Student: Which surface of the target, a DUF2922 domain-containing protein from Lactobacillus, does this antibody Fv cover?
Target: MAETTKALKLTFTNSEGKKSSLTLSKVAKDLTPEIIGQAMEKISQANVFNKEGKDLYISPQGAVYIERTVTDAYTNPEAKDDKQD
Starting design: VH: DVQLQESGPSLVKPSQTLSLTCSVTGDLNKAGKLSWIRKFPGNRLEYMGYVTSSGHPGYNPSLKSRISITRDTSKNQYYLDLNSVTTEDTATYYCANHFLSYWGQGTLVTVSA VL: DIVLTQSPATLSVTPGNSVSLSCRASQSVSFFLHWYQQKSHESPRLLIKFISMRLSGIPSRFSGSGSGTDFTLSINSVETEDFGMYFCQQGQSILTTFGGGTKLEIK

Backbone model:
């Protein structure tokens, strides 16, 4: 049995010039670039004025959906204790 | 909304330092990172660099050895210094906000002997 | 360095006709491609963000499209107030770059 999860990873540049990411696990699957871009800009704008000493999310740099699929390599045939029925 | 205005000399001699000030008024929450951009006589735009609200700068590599961008938080002013100018630095200089949605009026700086 | 190449360099059009301006990136800029207008003696004006998001107050005759490396600004039924310079700008890198511009002029 395979289980797939989908998260949205937003990547920003921080005050040290390095990447800083924010991952959202409960988000609509097929958001448009317009919606994602606007959200990232709001995050950048809030973080620039709400933190002292370190700006984590200065500039939007990218956004990707991340799909993770977990597939059982082995399932014990007798793991289910179903004796009759 | 936010307002930006550039000020400084309009004429600079070769080898001198070009120094400009960007004054910011209005909704300062929308200013954020402050950028400097210039437009050359041939209508080419060049992004020069930025300084963040916390004072961290970033510079265009082509200018890295000559450029300094700083800020004064108490005055809501941002500064551009460009050292060792040549006639090729003649341009209209703009400051702009975080997402380049608000621009100053621009100031023409001519570099001439 | 991400290079943005705009074509044509000059585009002559009779008002009322439609035009398309091209911006090509040397590498993918994802959806971080923006368009500006600059008229004579004015500062650049942001028209479109994120390929196709028209800003408030921008006429609906302006639209953007494209993906990855190839982008287009379309102006449906050009008006006399639209003449001027048009620039694309990439925000994929923290140190952004601009295209060389397209001059839109009256035919």
């Amino acid at each position: 049995m395979a289980e797939t999860t989908k998260a949205l990873k937003l990547t920003f540049t921080n005050s040290e010039g390095k990447k800083s990411s924010l991952t959202l696990s409960k988000v609509a699957k097929d958001l448009t670039p317009e919606i994602i871009g606007q959200a990232m800009e709001k995050i950048s704008q809030a973080n620039v004025f709400n933190k002292e000493g370190k700006d984590l999310y200065i500039s939007p740099q990218g956004a990707v959906y991340i799909e993770r699929t977990v597939t059982d390599a082995y399932t014990n045939p007798e793991a289910k204790d179903d004796k009759q029925d | 909304d936010v307002q930006l205005q550039e000020s400084g000399p309009s004429l600079v001699k070769p080898s001198q330092t070009l120094s400009l000030t960007c004054s910011v008024t209005g909704d300062l929450n929308k200013a954020g990172k402050l950028s400097w951009i210039r437009k050359f006589p041939g209508n080419r735009l060049e992004y020069m660099g930025y300084v963040t609200s916390s004072g961290h700068p970033g510079y265009n590599p082509s200018l890295k050895s000559r450029i300094s961008i700083t800020r004064d938080t108490s005055k809501n002013q941002y500064y551009l210094d460009l050292n060792s100018v040549t006639t090729e630095d003649t341009a209209t200089y703009y400051c702009a906000n975080h997402f380049l949605s608000y621009w100053g009026q621009g100031t023409l700086v001519t570099v001439s002997a | 360095d991400i290079v943005l190449t705009q074509s044509p360099a000059t585009l002559s059009v009779t008002p009322g006709n439609s035009v398309s301006l091209s911006c090509r990136a040397s590498q993918s800029v994802s959806f971080f491609l923006h368009w500006y207008q600059q008229k004579s003696h004015e500062s650049p004006r942001l028209l479109i963000k994120f390929i196709s998001m028209r800003l408030s107050g921008i006429p609906s005759r302006f639209s953007g499209s494209g993906s990855g490396t190839d982008f287009t600004l379309s102006i449906n039924s050009v008006e006399t107030e639209d003449f001027g310079m048009y620039f694309c700008q990439q925000g994929q890198s923290i140190l952004t770059t601009f295209g060389g511009g397209t001059k839109l002029e009256i035919k």

Tutor: It covers a helix from Pro33 to Ser44, a strand from Ile58 to Ala63, and nearby Thr13, Ser15 and Asp55. Numbering is sequential along each chain; binder residues are marked heavy or light, and the rest are the target's. All structures and outcomes here are unverified predictions from computation.

Student: How does light K49H/F50A/G91A affect recognition of the target?

Tutor: Predicted recognition suffers greatly. Light Lys49 forms a salt bridge with Glu41, light Phe50 lies against Gly37 and Glu41, and light Gly91 grazes Pro60. The mutant has no reliable pose. Losing both charge and ring at the helix may be costly, but the mutations aren't tested separately.

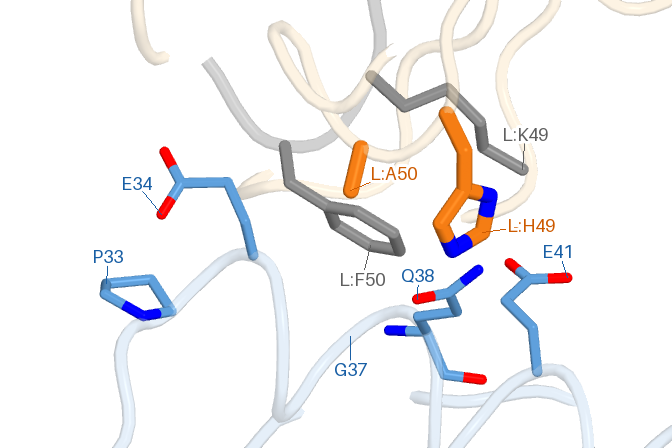
Light F50A and K49H beside target Gly37 and Glu41, with old side chains gray, new ones orange and target residues blue. These views use one predicted model apiece and draw its polar contacts as dashes; only those that persist from model to model count as bonds in the text.

Student: What is expected of light M53L relative to the running best?

Tutor: Likely comparable, so the starting design stays. Leucine, similar in size and greasiness, rests on Glu34 and Gln38 as methionine does.

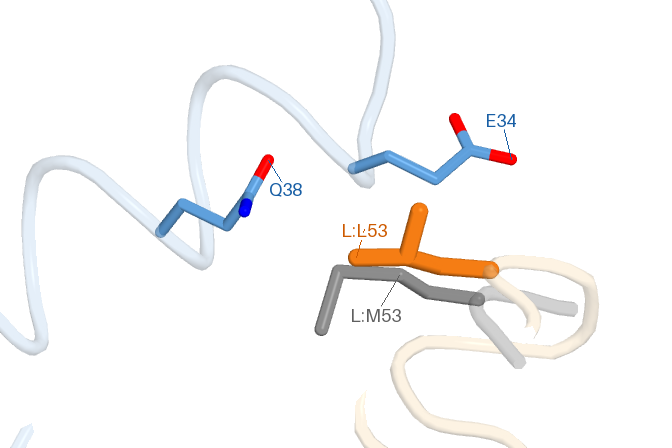
Light M53L with target Glu34 and Gln38.

Student: Characterise the effect of heavy K33N/T52R with light Q92R.

Tutor: Favourable: predicted binding improves, and this becomes the running best. Heavy Lys33 only brushes Ile58 and Ser59, whereas asparagine hydrogen-bonds to Asn47. Heavy Arg52 keeps threonine's contact with Ile58, turns its hydrogen bond with Asp55 into a salt bridge, and bonds to Asn47 and the Ser44 backbone. Light Arg92 retains glutamine's bond to the Gln61 backbone and adds packing there. Arginine's reach and multiple donors plausibly suit this polar surface, though no single mutation can take the credit.

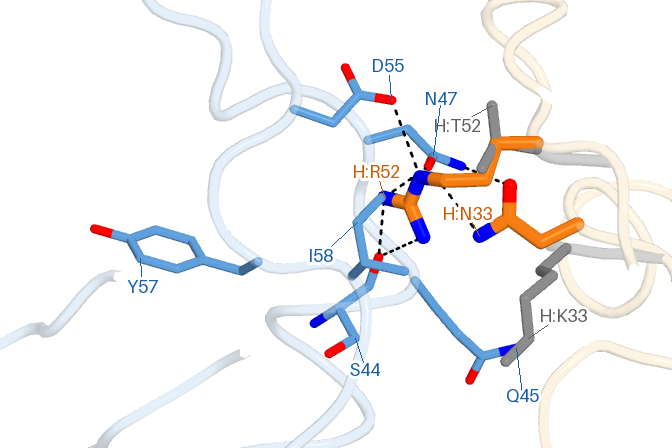
Heavy T52R and K33N near target Ser44, Asn47, Asp55 and Ile58, with the old binder laid onto the new pose.

Student: Would you estimate that heavy S54D strengthens, weakens or preserves binding?

Tutor: Weakens it greatly, by this estimate. Serine hydrogen-bonds to Asp55, while aspartate puts one negative charge beside another. Repulsion probably explains why packing on Ile58, Ser15 and Pro60 is also lost.

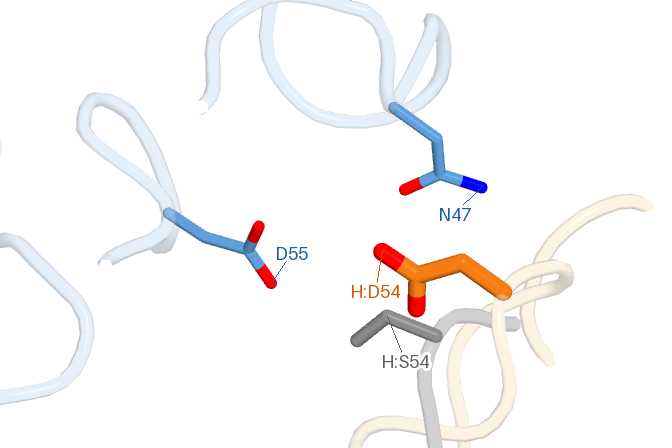
Heavy S54D with target Asn47 and Asp55.

Student: Help me understand how heavy Y50F with light K49Y/R92V affects recognition.

Tutor: Recognition suffers badly in the prediction, and no dependable pose emerges. Heavy Tyr50, which sits on Ile58, loses its hydroxyl. Light position 49 loses the charge that pairs with Glu41, and valine's side chain cannot replace light Arg92's bond to Gln61. Any of these could contribute.

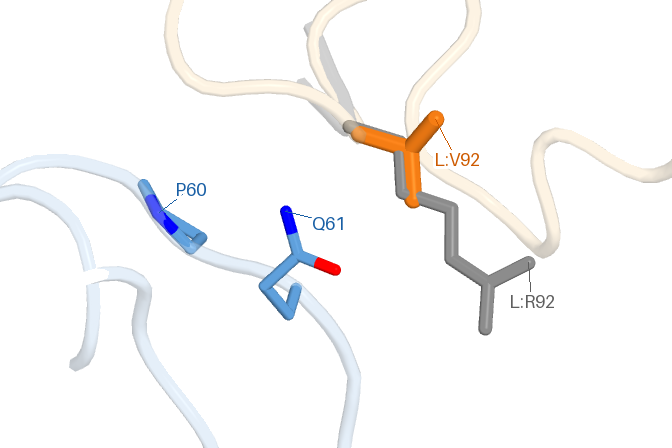
Light R92V near target Pro60 and Gln61, with the mutant laid onto the earlier design's pose.

Student: What is the expected outcome of heavy G32A?

Tutor: Likely improved, and it is carried forward. Glycine makes no steady contact, and alanine just grazes Asn47. Elsewhere, heavy Arg52 gains a bond to the Ser44 side chain, heavy Ser53 packs against Asn47, and the light Ser93 backbone bonds to Ser59. Alanine restricts backbone freedom, so it may help by steadying CDR-H1 and its neighbours.

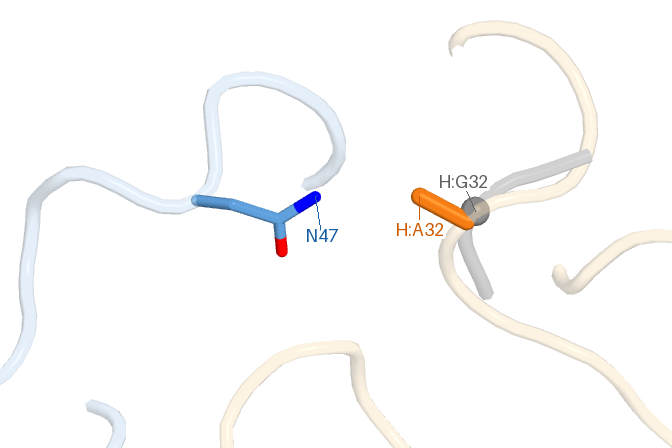
Heavy G32A with target Asn47.

Student: How would you characterise heavy N33H/R52T/S54R?

Tutor: Unfavourable: modelled binding suffers. Heavy His33 bonds to the Ser44 backbone but merely packs on Asn47, where asparagine hydrogen-bonds. Heavy Thr52 keeps only Ile58, giving up arginine's links to Ser44, Asn47 and Asp55. Heavy Arg54 replaces serine's bond to Asp55 with a salt bridge, which apparently cannot make up for the losses.

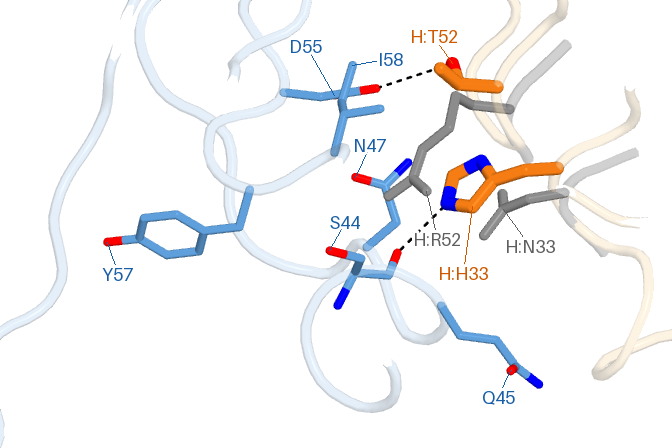
Heavy R52T and N33H near target Ser44, Asn47, Asp55 and Ile58.

Student: Your best estimate for heavy Y50R?

Tutor: It weakens binding sharply, by this estimate. Tyrosine rests against Ile58, which arginine hardly reaches, and contacts with Ser44, Asn47 and Ser15 go too. A flexible, charged side chain seems a poor substitute for a ring against this hydrophobic residue.

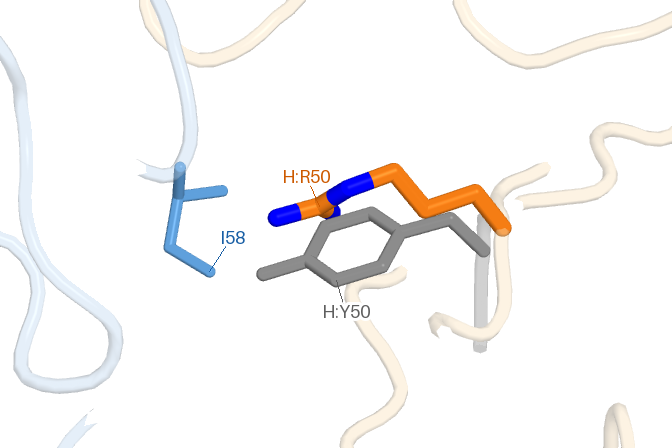
Heavy Y50R with target Ile58.

Student: What does heavy S54R alone do to recognition?

Tutor: Predicted recognition looks essentially the same, so serine stays. Arginine gives up the hydrogen bond to Asp55 and only skims Asn47, Asn50 and Asp55. That bond therefore seems dispensable, and a positive charge tolerated.

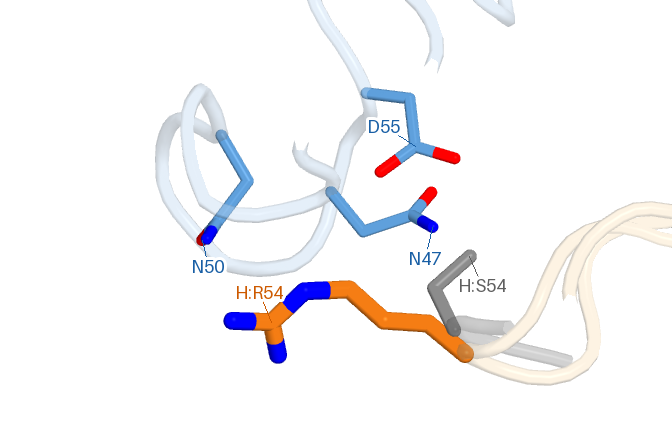
Heavy S54R with target Asn47, Asn50 and Asp55.

Student: Report the expected outcome of heavy N33D/Y50F with light F50L.

Tutor: Likely much impaired relative to the running best. Heavy Asp33 loses asparagine's bond to Asn47, while heavy Phe50 still packs on Ile58. Light Phe50 spans Glu34, Gly37, Gln38 and Glu41, but leucine covers only Gly37 and Gln38. Absence of a side chain at Gly37 probably leaves room for a broad ring, though the blame cannot be divided.

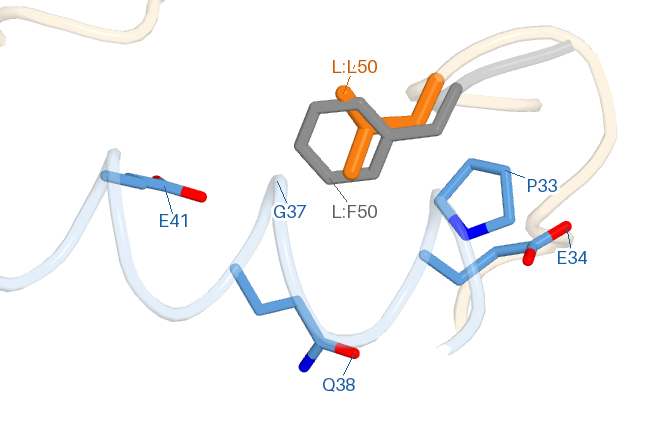
Light F50L against target Glu34, Gly37, Gln38 and Glu41.

Student: Characterise heavy R52Q/S53Q with light F31I.

Tutor: Strongly unfavourable for predicted binding. Shorter and uncharged, heavy Gln52 only brushes Asp55 and Ile58, losing arginine's polar network. Heavy Gln53 loses serine's bond to Asn47, and heavy Asn33 lets go of it too. Light Ile31 keeps phenylalanine's contact with Pro33 but not Ile36. Both chains thus give up contacts together.

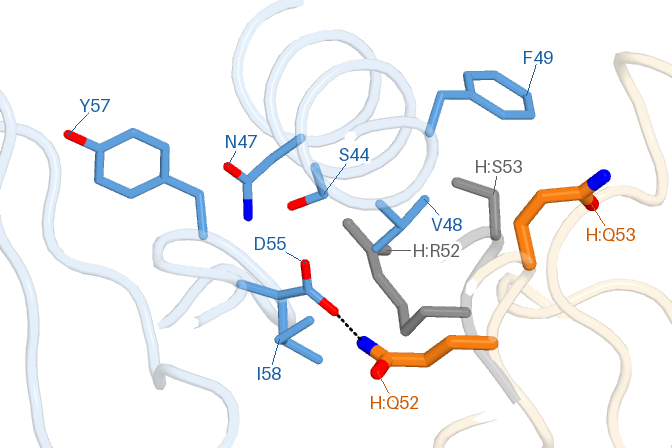
Heavy R52Q and S53Q near target Ser44, Asn47, Asp55 and Ile58.

Student: Does heavy S54R with light S30E/S93G strengthen, weaken or preserve binding?

Tutor: Strengthens it, by this estimate, giving a new running best. In place of serine's bond to Asp55, heavy Arg54 makes a salt bridge there, bonds to the Asn47 backbone and packs on Asn50. Light Glu30 grazes Gln61 to Ala63, where serine has no steady contact. Light position 93 trades its backbone bond to Ser59 for one with the Pro60 backbone, perhaps helped by glycine's flexibility. Since heavy S54R alone looks neutral, the light mutations or the combination may be responsible.

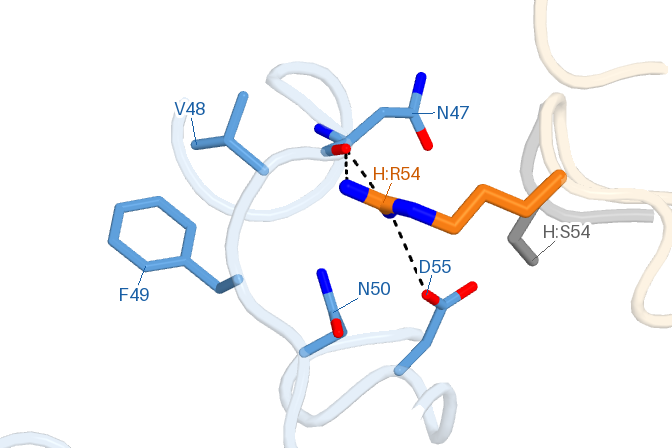
Heavy S54R with target Asn47, Asn50 and Asp55.

Student: I wonder how heavy R54K/H56Q with light G91Y affects recognition.

Tutor: It looks essentially the same in the prediction, and the running best stands. Heavy Lys54 keeps only the bond to the Asn47 backbone. Heavy Gln56 bonds to Asp55, whereas histidine rests on Ser15. Light Tyr91 packs against Ser59, whereas glycine skims Pro60. Gains and losses may cancel.

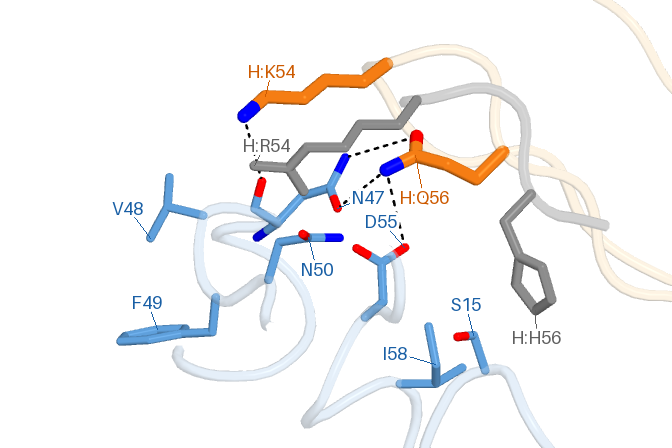
Heavy R54K and H56Q near target Ser15, Asn47, Asn50 and Asp55.

Student: What is expected of heavy R54G/F99L with light F32H?

Tutor: Likely severely impaired, with no trustworthy pose. Heavy Arg54's side chain disappears, and two rings change: heavy Phe99, on Glu41, Ser44, Gln45 and Pro60, and light Phe32, on Met40 and Pro60 to Gly62. Each bridges helix and strand, which smaller leucine and more polar histidine may do poorly.

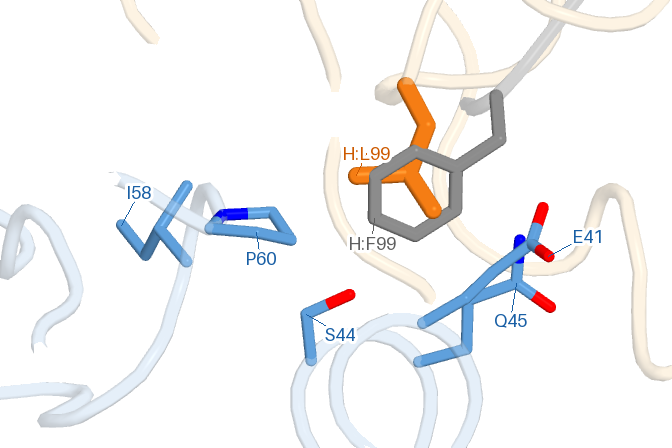
Heavy F99L near target Glu41, Ser44, Gln45 and Pro60.

Student: Characterise heavy R54G by itself.

Tutor: Neutral: predicted binding is about unaltered, and arginine stays. Glycine loses the contacts with Asn47, Asn50 and Asp55, so they evidently add little. This points to one or both phenylalanine replacements as the previous mutant's problem.

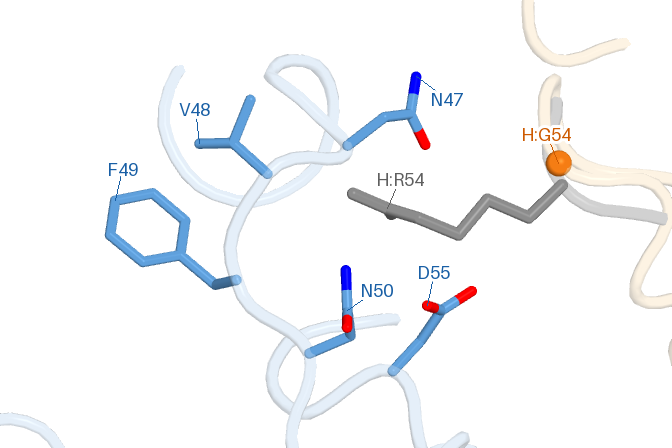
Heavy R54G with target Asn47, Asn50 and Asp55.

Student: What is your estimate for light M53N?

Tutor: It preserves binding, by this estimate, so methionine remains. Asparagine keeps the contact with Glu34 but not Gln38; light Ser52's bond to Glu34 and heavy Arg54's salt bridge also lapse. With leucine tolerated too, this position seems undemanding.

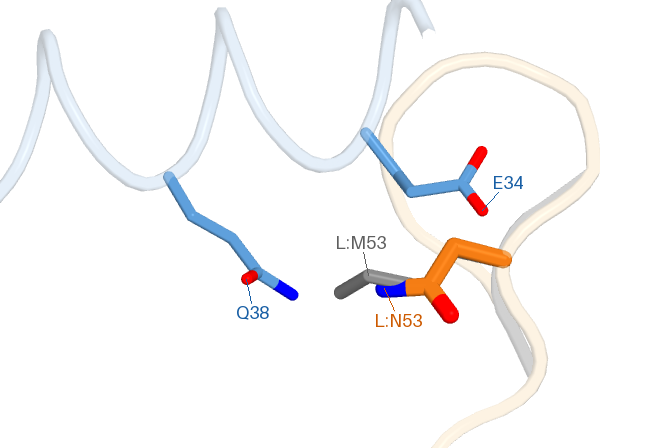
Light M53N with target Glu34 and Gln38.

Student: How does heavy H98S with light E30D/F31N affect recognition?

Tutor: Modelled recognition suffers greatly. Heavy Ser98 loses histidine's bond to the Ile58 backbone and only grazes Gln45. Light Asp30 still skims Gln61 and Gly62, though no longer Ala63. Light Asn31 touches Pro33 and bonds to its backbone, but gives up phenylalanine's packing on Ile36 and Ala63. Light Phe32 also leaves Met40 and Gln61. Smaller polar side chains probably cover this surface poorly, though their effects can't be separated.

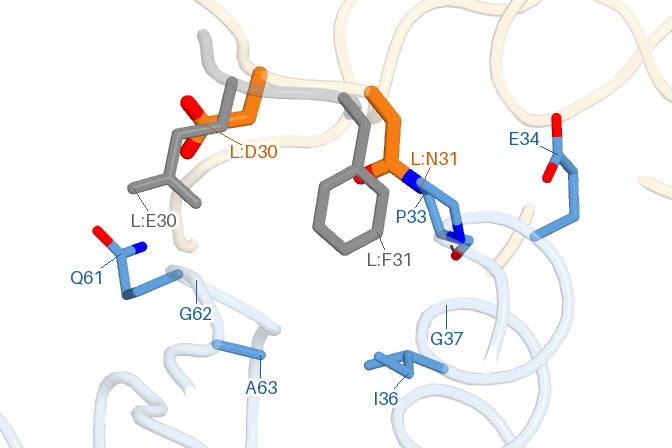
Light F31N and E30D near target Pro33, Ile36, Gln61 and Ala63.

Student: Report the expected outcome of heavy R52K/R54F with light R92N.

Tutor: Likely far poorer than the running best, and the pose is unresolved. Heavy Lys52 keeps the charge but lacks the branched tip with which arginine joins Ser44, Asn47 and Asp55. Heavy Phe54 cannot form a salt bridge, and light Asn92 may be too short to reach Gln61. These are inferences from the old contacts only.

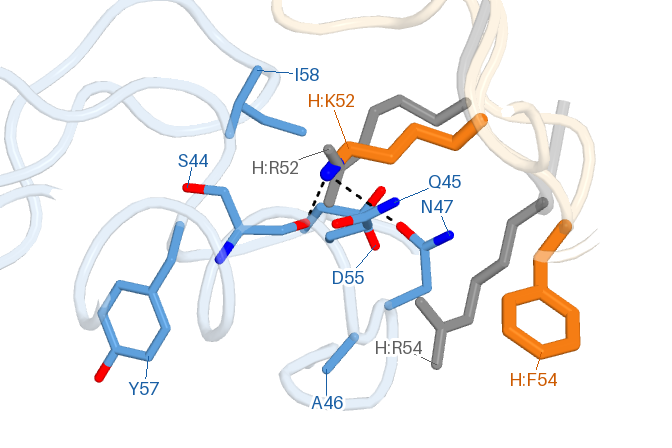
Heavy R52K and R54F near target Ser44, Asn47, Asp55 and Ile58.

Student: Which design comes out best overall?

Tutor: The one carrying heavy G32A/K33N/T52R/S54R and light S30E/Q92R/S93G. It is predicted to bind far better than the start, with a confidently modelled interface.
Its sequence: VH: DVQLQESGPSLVKPSQTLSLTCSVTGDLNKAANLSWIRKFPGNRLEYMGYVRSRGHPGYNPSLKSRISITRDTSKNQYYLDLNSVTTEDTATYYCANHFLSYWGQGTLVTVSA VL: DIVLTQSPATLSVTPGNSVSLSCRASQSVEFFLHWYQQKSHESPRLLIKFISMRLSGIPSRFSGSGSGTDFTLSINSVETEDFGMYFCQQGRGILTTFGGGTKLEIK

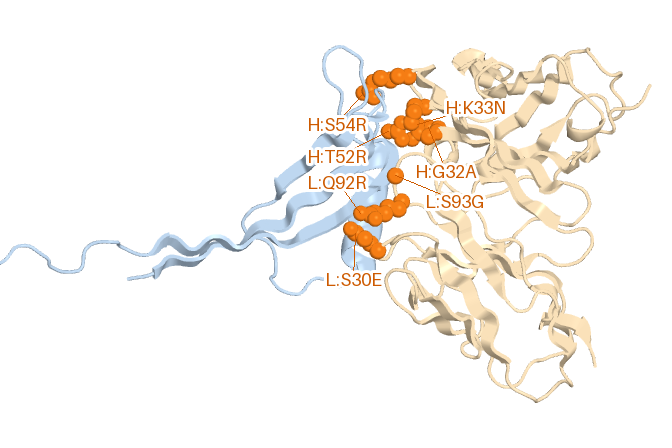
The final complex, with the target pale blue, the binder pale orange and side chains that differ from the start as orange spheres.

Student: So what does this target want from a binder?

Tutor: The predictions favour aromatic rings across the helix and strand: light Phe31, Phe32 and Phe50, and heavy Phe99, with heavy Tyr50 on Ile58. They favour heavy Arg52 linking Ser44, Asn47 and Asp55, supported by heavy Asn33 and Ser53, and alanine over glycine at heavy position 32. Light Lys49 pairs with Glu41, while heavy His98, light Arg92 and light Gly93 bond to the strand's backbone. Most of these preferences rest on combined mutations, so their individual weights are uncertain.

Light position 53 appears permissive, and heavy position 54 accepts serine, arginine or glycine. The clearest things to avoid are a negative charge there, beside Asp55, and arginine in place of heavy Tyr50. Shrinking the rings or replacing heavy Arg52 also consistently accompanies weaker predicted binding.